Substitutions in a minibinder against LptC

The target was the LPS export ABC transporter periplasmic protein LptC from Bacteroidales.

Target sequence: MTTLGLVVLSVAFPSCGEKKVETVKVPADPDSVPTMMSRDVMTLISDSGMTRYRVTSSLWLVYDEAESPYWKFPNGLFLEKFDDRFDVEATVECDSATYFKSLKLWRLDGDVFIRNVKNERILTEQMFWDQSRHEVRSDSFVRIERSDRIIEGYGFRSDERLANYVILKPSGIFPVPARRDSLNAGSNENQN

Starting minibinder: GREITIEVVSTDYPDSPEAQERLEKGKKHAEELAEAIFDDMEADGDDDFNIKVIYILLPALAIA

Every structure and outcome below reflects a computer model's view of the interface, and none was measured in a lab.

Design 1. The binder received tyrosine in place of Val8, tryptophan in place of Glu32 and histidine in place of Glu42. Val8 had rested on target Thr43, Glu32 had lain against target Trp71 and formed a salt bridge with Lys101, and Glu42 had grazed target Lys104. The predicted bond with the target was far weaker than in the starting design. No reliable pose emerged. Added bulk or the missing salt bridge could have been responsible.

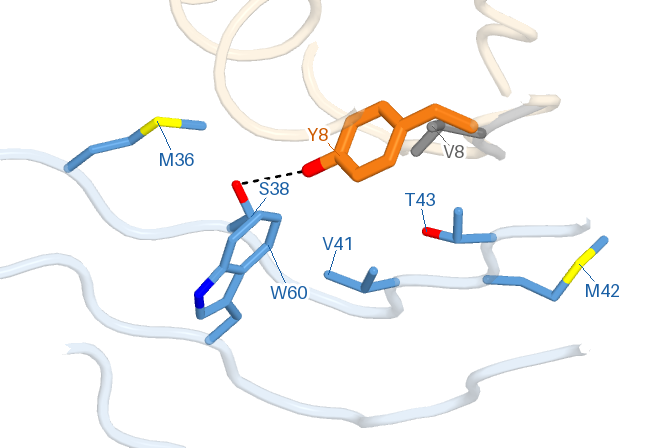
Tyrosine in place of Val8 near target Val41, Met42 and Thr43, with the old side chain gray, the new one orange and target residues blue. Dashes in these pictures mark polar contacts in a single prediction; the discussion ignores those that don't recur across predictions.

Design 2. Lysine went in place of His29, a binder helix residue that sat against target Met36, Trp60 and Val62 and hydrogen-bonded to Asp64. Introducing it gave much looser predicted binding. Lysine kept those hydrophobic neighbors and made a salt bridge with Asp64, but its charge lay close to target Lys101. That repulsion, or the loss of the flat ring, may have outweighed the new ion pair.

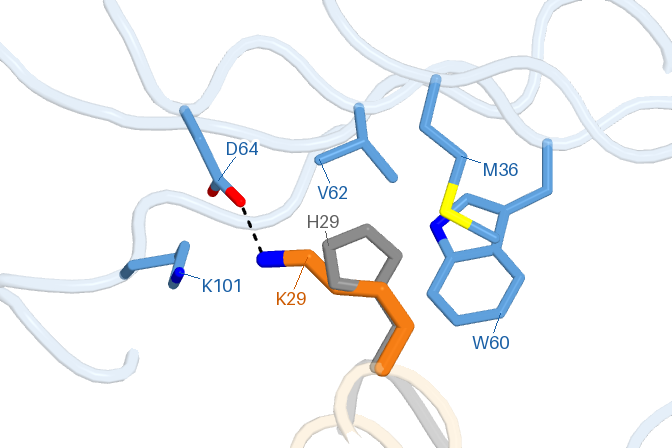
Lysine in place of His29, with target Met36, Trp60, Val62, Asp64 and Lys101.

Design 3. Valine went in place of Ser10, which lay in the binder's first strand, touching target Val41 and hydrogen-bonding to the backbone of Arg39. Predicted affinity worsened. Valine still touched Val41 but had no hydroxyl for the hydrogen bond, and binder Thr11 lost its bonds to target Arg39 and Asp40. In this background, serine apparently helped secure the end of the strand.

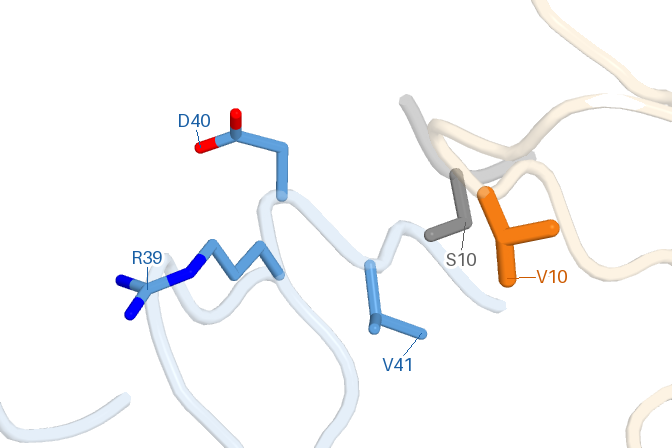
Valine in place of Ser10, with target Arg39, Asp40 and Val41.

Design 4. This combined alanine in place of Ser10, lysine in place of Glu35 and glutamate in place of Ala36. Ser10 had contacted target Arg39 and Val41, and the Glu35 backbone had bonded to target Gln131. Ala36 had nestled among target Trp71, Tyr99 and Trp106, with backbone hydrogen bonds to Trp106 and Gln131. Binding-wise, the model had this variant severely impaired. It could not be placed with confidence, and the combination left the culprit open.

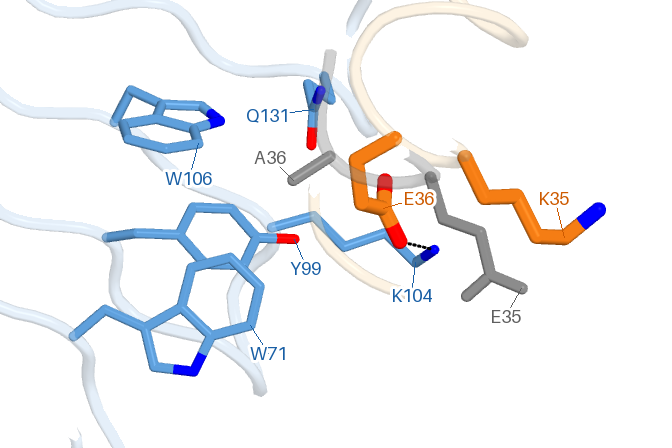
Glutamate in place of Ala36 and lysine in place of Glu35, with target Trp71, Tyr99, Lys104, Trp106 and Gln131.

Design 5. Glutamate in place of Ala36, the small residue among the target's aromatic rings, was next tried alone. By the prediction, it left the binder holding the target far less tightly. Again there was no dependable pose, so this substitution sufficed for a large loss. The pocket probably could not accommodate a longer side chain whose charge needed water.

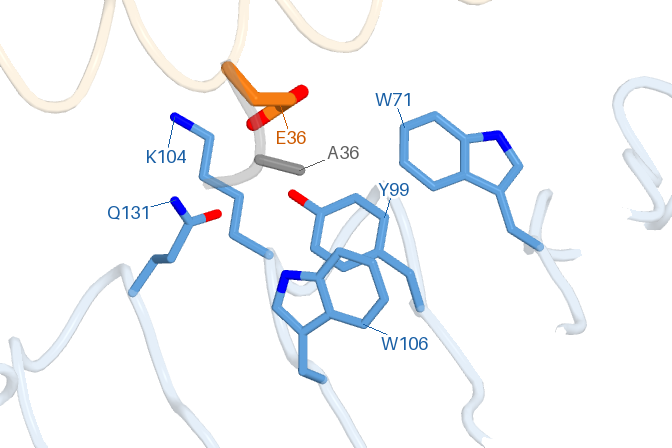
Glutamate in place of Ala36, laid onto the earlier pose near target Trp71, Tyr99 and Trp106.

Design 6. Isoleucine went in place of Ala30, a binder helix residue that only brushed target Trp60. The variant seemed, in the model, to bind far less strongly than the best design so far, still the starting one. Isoleucine did press against Trp60, but binder Val8 left target Thr43, and binder Ser10 and Thr11 lost hydrogen bonds to target Arg39 and Asp40. The extra bulk may have pried the neighboring strand out of position.

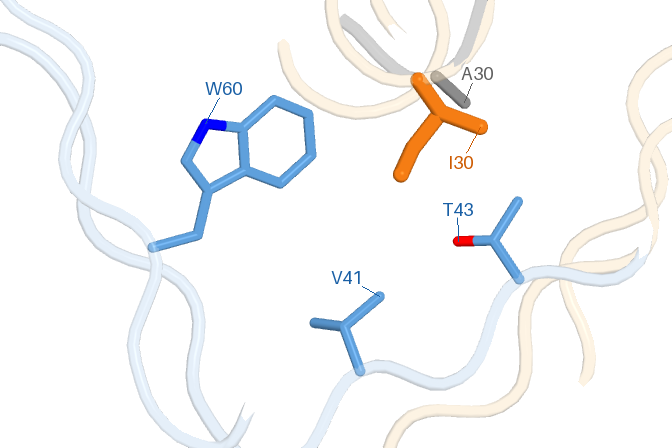
Isoleucine in place of Ala30, with target Val41, Thr43 and Trp60.

Design 7. The binder took asparagine in place of Glu3, valine in place of Ile6 and leucine in place of Ala36. Glu3 had paired backbones with target Ser48, Ile6 had skimmed target Thr43 and Leu44, and Ala36 had occupied the aromatic pocket. The computed bond with the target was weaker than in the best design so far. The pose shifted, Asn3 and Val6 made no lasting contact, and the start of the strand came away from target Ser46 and Asp47. Leu36 kept target Trp71 and Tyr99 but lost Trp106, which suggested a tight pocket, although leucine was not tested alone.

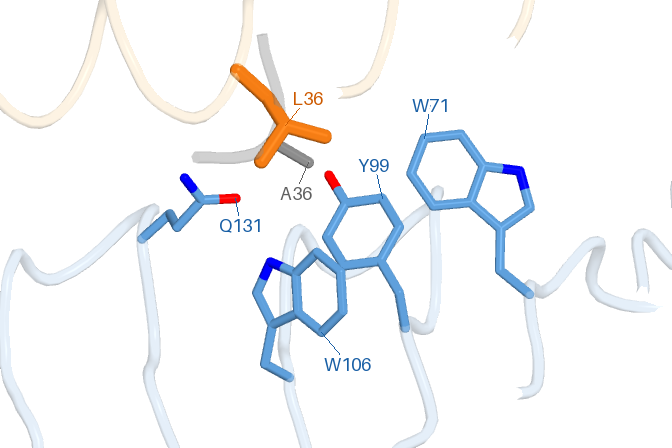
Leucine in place of Ala36, with target Trp71, Tyr99, Trp106 and Gln131.

Design 8. This had threonine in place of Glu3, leucine in place of Lys25 and glutamate in place of Asn50. Glu3 had paired with target Ser48, Lys25 had hardly reached target Met36, and Asn50 had no stable target contact. Introducing them gave tighter predicted binding, and all were carried forward. Thr3 kept the pairing and added hydrogen bonding to Ser48, Leu25 settled against Met36, and Glu50 stayed off the interface. Threonine favors strands and leucine suits a methionine neighbor, so either could have helped.

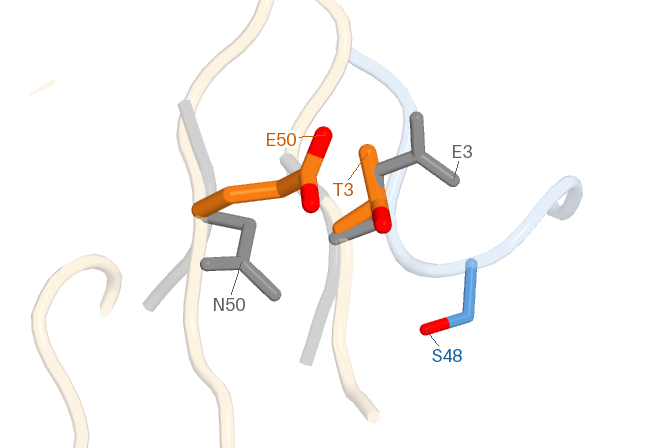
Threonine in place of Glu3 and glutamate in place of Asn50, with target Ser48.

Design 9. Phenylalanine went in place of Met41, a binder loop residue with no consistent target contact. Predicted affinity fell relative to design 8. Phenylalanine did not engage the target either, while binder Ser10 lost target Val41 and binder Thr11 lost its pairing with target Arg39. The contacts did not explain how the loop had this effect.

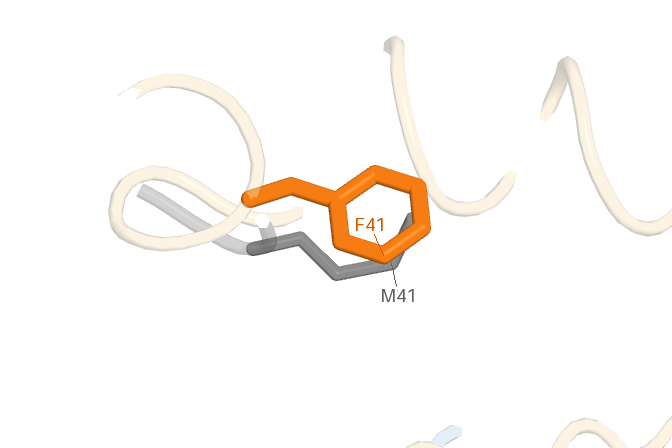
Phenylalanine in place of Met41, with no target residue close enough to draw.

Design 10. Serine went in place of Val8, the binder strand residue resting on target Thr43. Binding-wise, the variant was predicted to be improved, and it became the best design so far. Serine stayed against Thr43 and also hydrogen-bonded to it, so a small hydroxyl probably matched this threonine better than a purely hydrophobic group. Nearby, binder Ser10 lost its hydrogen bond to the target Arg39 backbone.

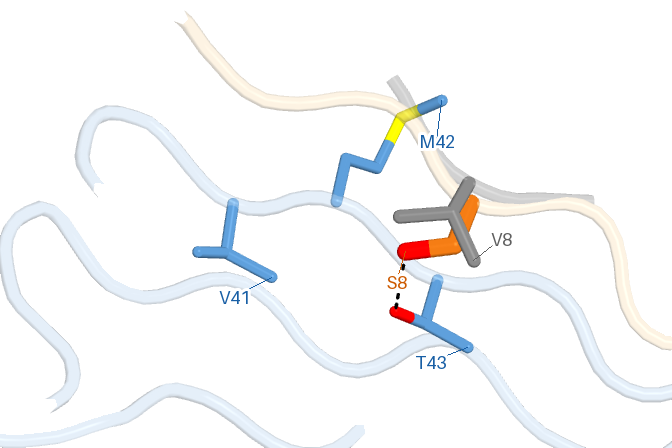
Serine in place of Val8, with target Val41, Met42 and Thr43.

Design 11. Glutamate went in place of Ser8, the hydrogen-bond partner of target Thr43. This was expected to leave the binder attached far less tightly. The model found no convincing pose. Polarity alone was evidently not enough, and glutamate was probably too long or too costly to bury.

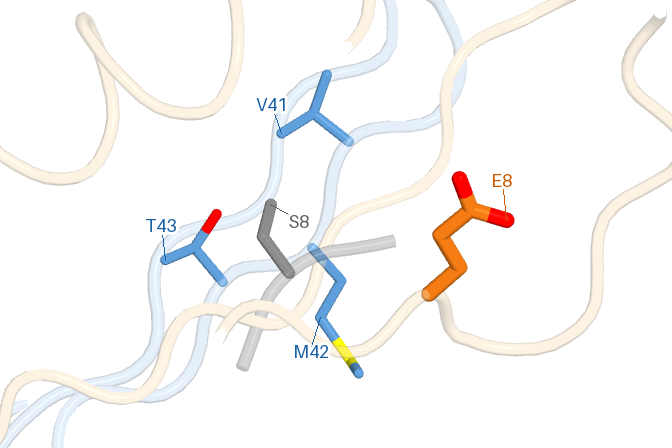
Glutamate in place of Ser8, laid onto the earlier pose near target Val41, Met42 and Thr43.

Design 12. The binder received glutamine in place of Ser10, glutamate in place of Arg22 and isoleucine in place of Leu33. Ser10 had touched target Val41, Arg22 had grazed target Met36, and Leu33 had sat among target Thr43, Val55, Trp60, Trp71 and Trp106. The variant appeared in the model to bind far less strongly than design 10. Its pose was uncertain. Isoleucine branches nearer the backbone and may have fitted poorly, but the other substitutions could equally have mattered.

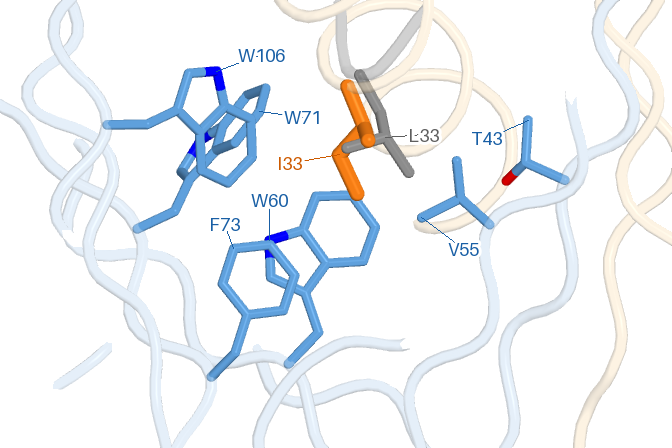
Isoleucine in place of Leu33, with target Thr43, Val55, Trp60, Trp71 and Trp106.

Design 13. Aspartate went in place of Glu7, whose backbone paired with target Leu44. The modelled bond with the target was far weaker than in the best design so far. The binder moved, Asp7 had no lasting contact, and binder residues 9 to 11 lost their packing on target Met42, Val41 and Arg39. Aspartate keeps the charge but is a poor strand former, which may have undermined the pairing.

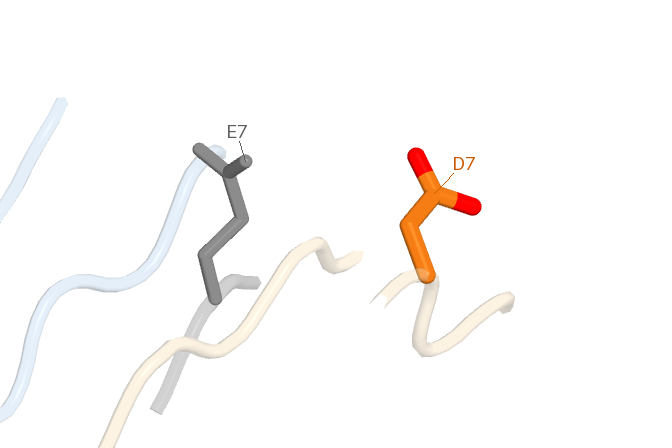
Aspartate in place of Glu7, with the old binder laid onto the new pose and no target residue close enough to draw.

Design 14. Valine went in place of Arg22, a binder helix residue in slight contact with target Met36. Introducing it gave much looser predicted binding. Valine lay against Met36, but the binder sat differently: its second strand now paired with target Leu44 and Ser46, while binder Arg2 and Thr3 lost their bonds to target Asp47 and Ser48. Valine's poor fit in helices may have contributed, though the local contacts did not account for the rearrangement.

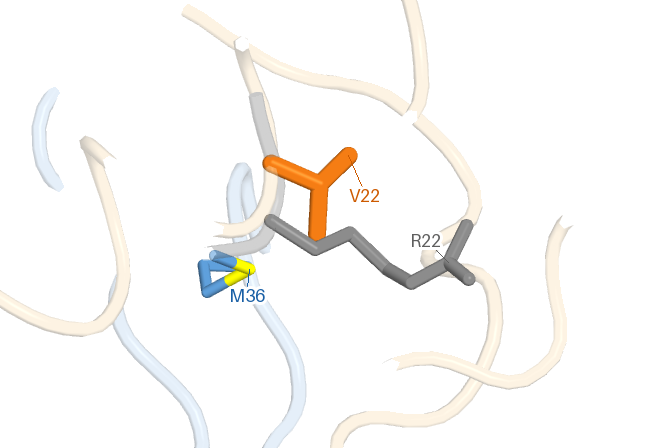
Valine in place of Arg22, with target Met36.

Design 15. Valine in place of Ser10 was tried again, now on design 10, where the serine's only contact was target Val41. Predicted affinity improved, and the substitution was kept. Valine touched both Ser38 and Val41 of the target, and binder Arg22 now lay on target Met36 and hydrogen-bonded to Met37 and Ser38. Unlike in design 3, serine had no hydrogen bond to Arg39 left to lose, which probably let valine's packing and strand preference pay off.

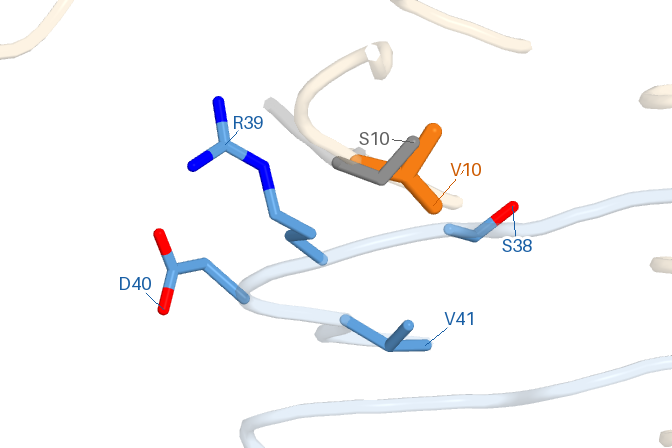
Valine in place of Ser10, with target Ser38, Arg39, Asp40 and Val41.

Design 16. This combined aspartate in place of Glu7, lysine in place of Arg22 and glutamate in place of Ile37. Glu7 had paired with target Leu44, Arg22 had engaged target Met36, Met37 and Ser38, and Ile37 had lain against target Ile45, Tyr53, Val55 and Leu79. Binding-wise, the prediction was heavily impaired relative to design 15. No trustworthy pose resulted. Asp7 had already been costly alone, and a charge in the hydrophobic site of Ile37 may have added to the damage.

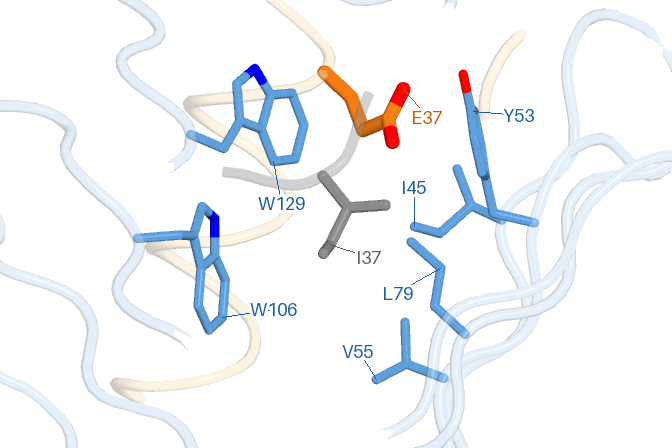
Glutamate in place of Ile37, laid onto the earlier pose near target Ile45, Tyr53, Val55 and Leu79.

Design 17. Tyrosine went in place of Val10, which touched target Ser38 and Val41. According to the model, it left the binder holding on far less tightly. Tyrosine kept both neighbors, but binder Thr11 and Asp12 lost contacts with target Arg39, and binder Tyr13 lost target Met37. The ring was probably too large for the adjoining loop to stay seated.

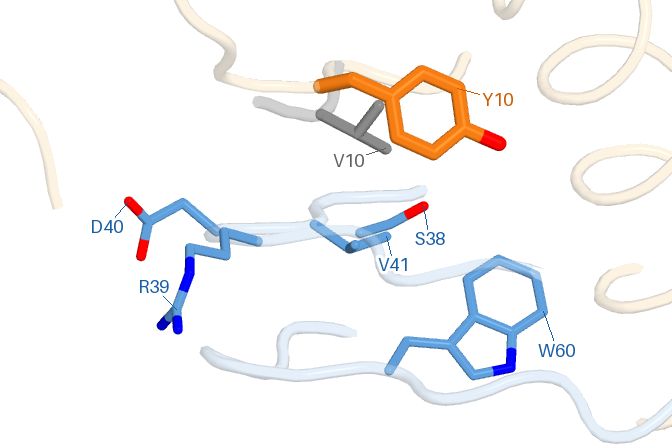
Tyrosine in place of Val10, with target Ser38, Arg39, Asp40, Val41 and Trp60.

Design 18. The binder took tyrosine in place of Arg2, asparagine in place of Tyr13 and lysine in place of Arg22. Arg2 had formed a salt bridge with target Asp47, Tyr13 had covered target Met36 and Met37, and Arg22 had reached target Met36, Met37 and Ser38. The variant seemed, by prediction, to bind far less strongly than the best design so far. It had no credible pose, perhaps because anchors at both ends of the strand were altered together.

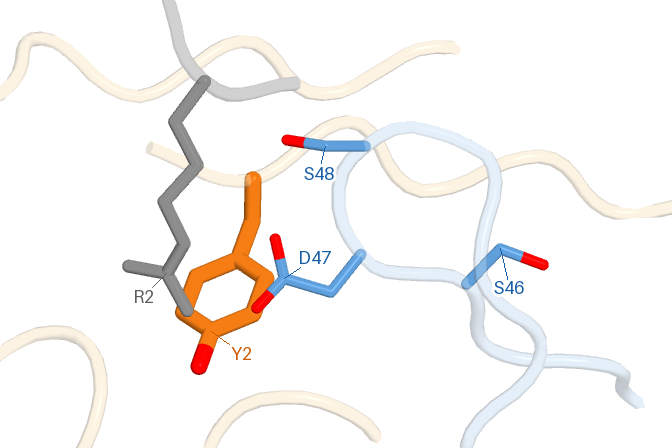
Tyrosine in place of Arg2, laid onto the earlier pose near target Ser46, Asp47 and Ser48.

The best overall was design 15, carrying Thr3, Ser8, Val10, Leu25 and Glu50. Its interface was confidently modelled, and its predicted binding was far better than that of the start.

Final minibinder: GRTITIESVVTDYPDSPEAQERLELGKKHAEELAEAIFDDMEADGDDDFEIKVIYILLPALAIA

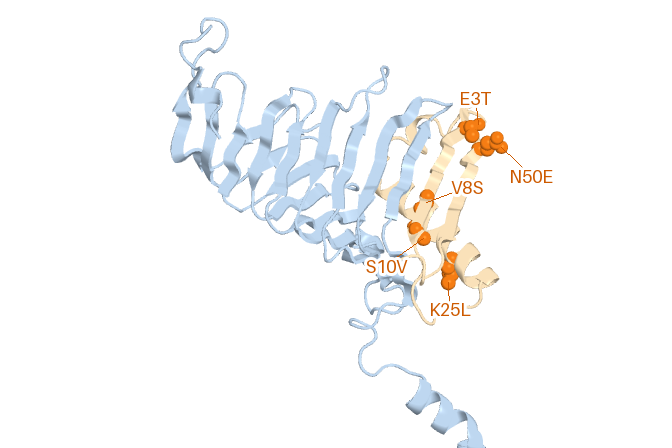
The final complex, with the target pale blue, the binder pale orange and side chains that differ from the start as orange spheres.

The predictions favored a binder strand that paired backbones with the target from Arg39 to Ser48. Along it, they preferred glutamate over aspartate at binder position 7, a small hydroxyl at 8 facing target Thr43, and compact valine at 10 once serine's hydrogen bond there was gone. Arginine at 2 met target Asp47, while Thr3 and Leu25 were favored only as part of a group.

On the binder helix, the favored design kept tiny alanine at 36 among target Trp71, Tyr99 and Trp106, alanine at 30 beside Trp60, histidine at 29 by Asp64, and arginine at 22 by Met36 to Ser38. Hydrophobic Leu33, Ile37 and Phe38 covered the target's aromatic and aliphatic face and Glu32 paired with its Lys101, though none of these was tested singly. The predictions argued against glutamate at 8 or 36, lysine at 29, valine at 22, and extra bulk at 10 or 30, even where the new side chain gained a contact.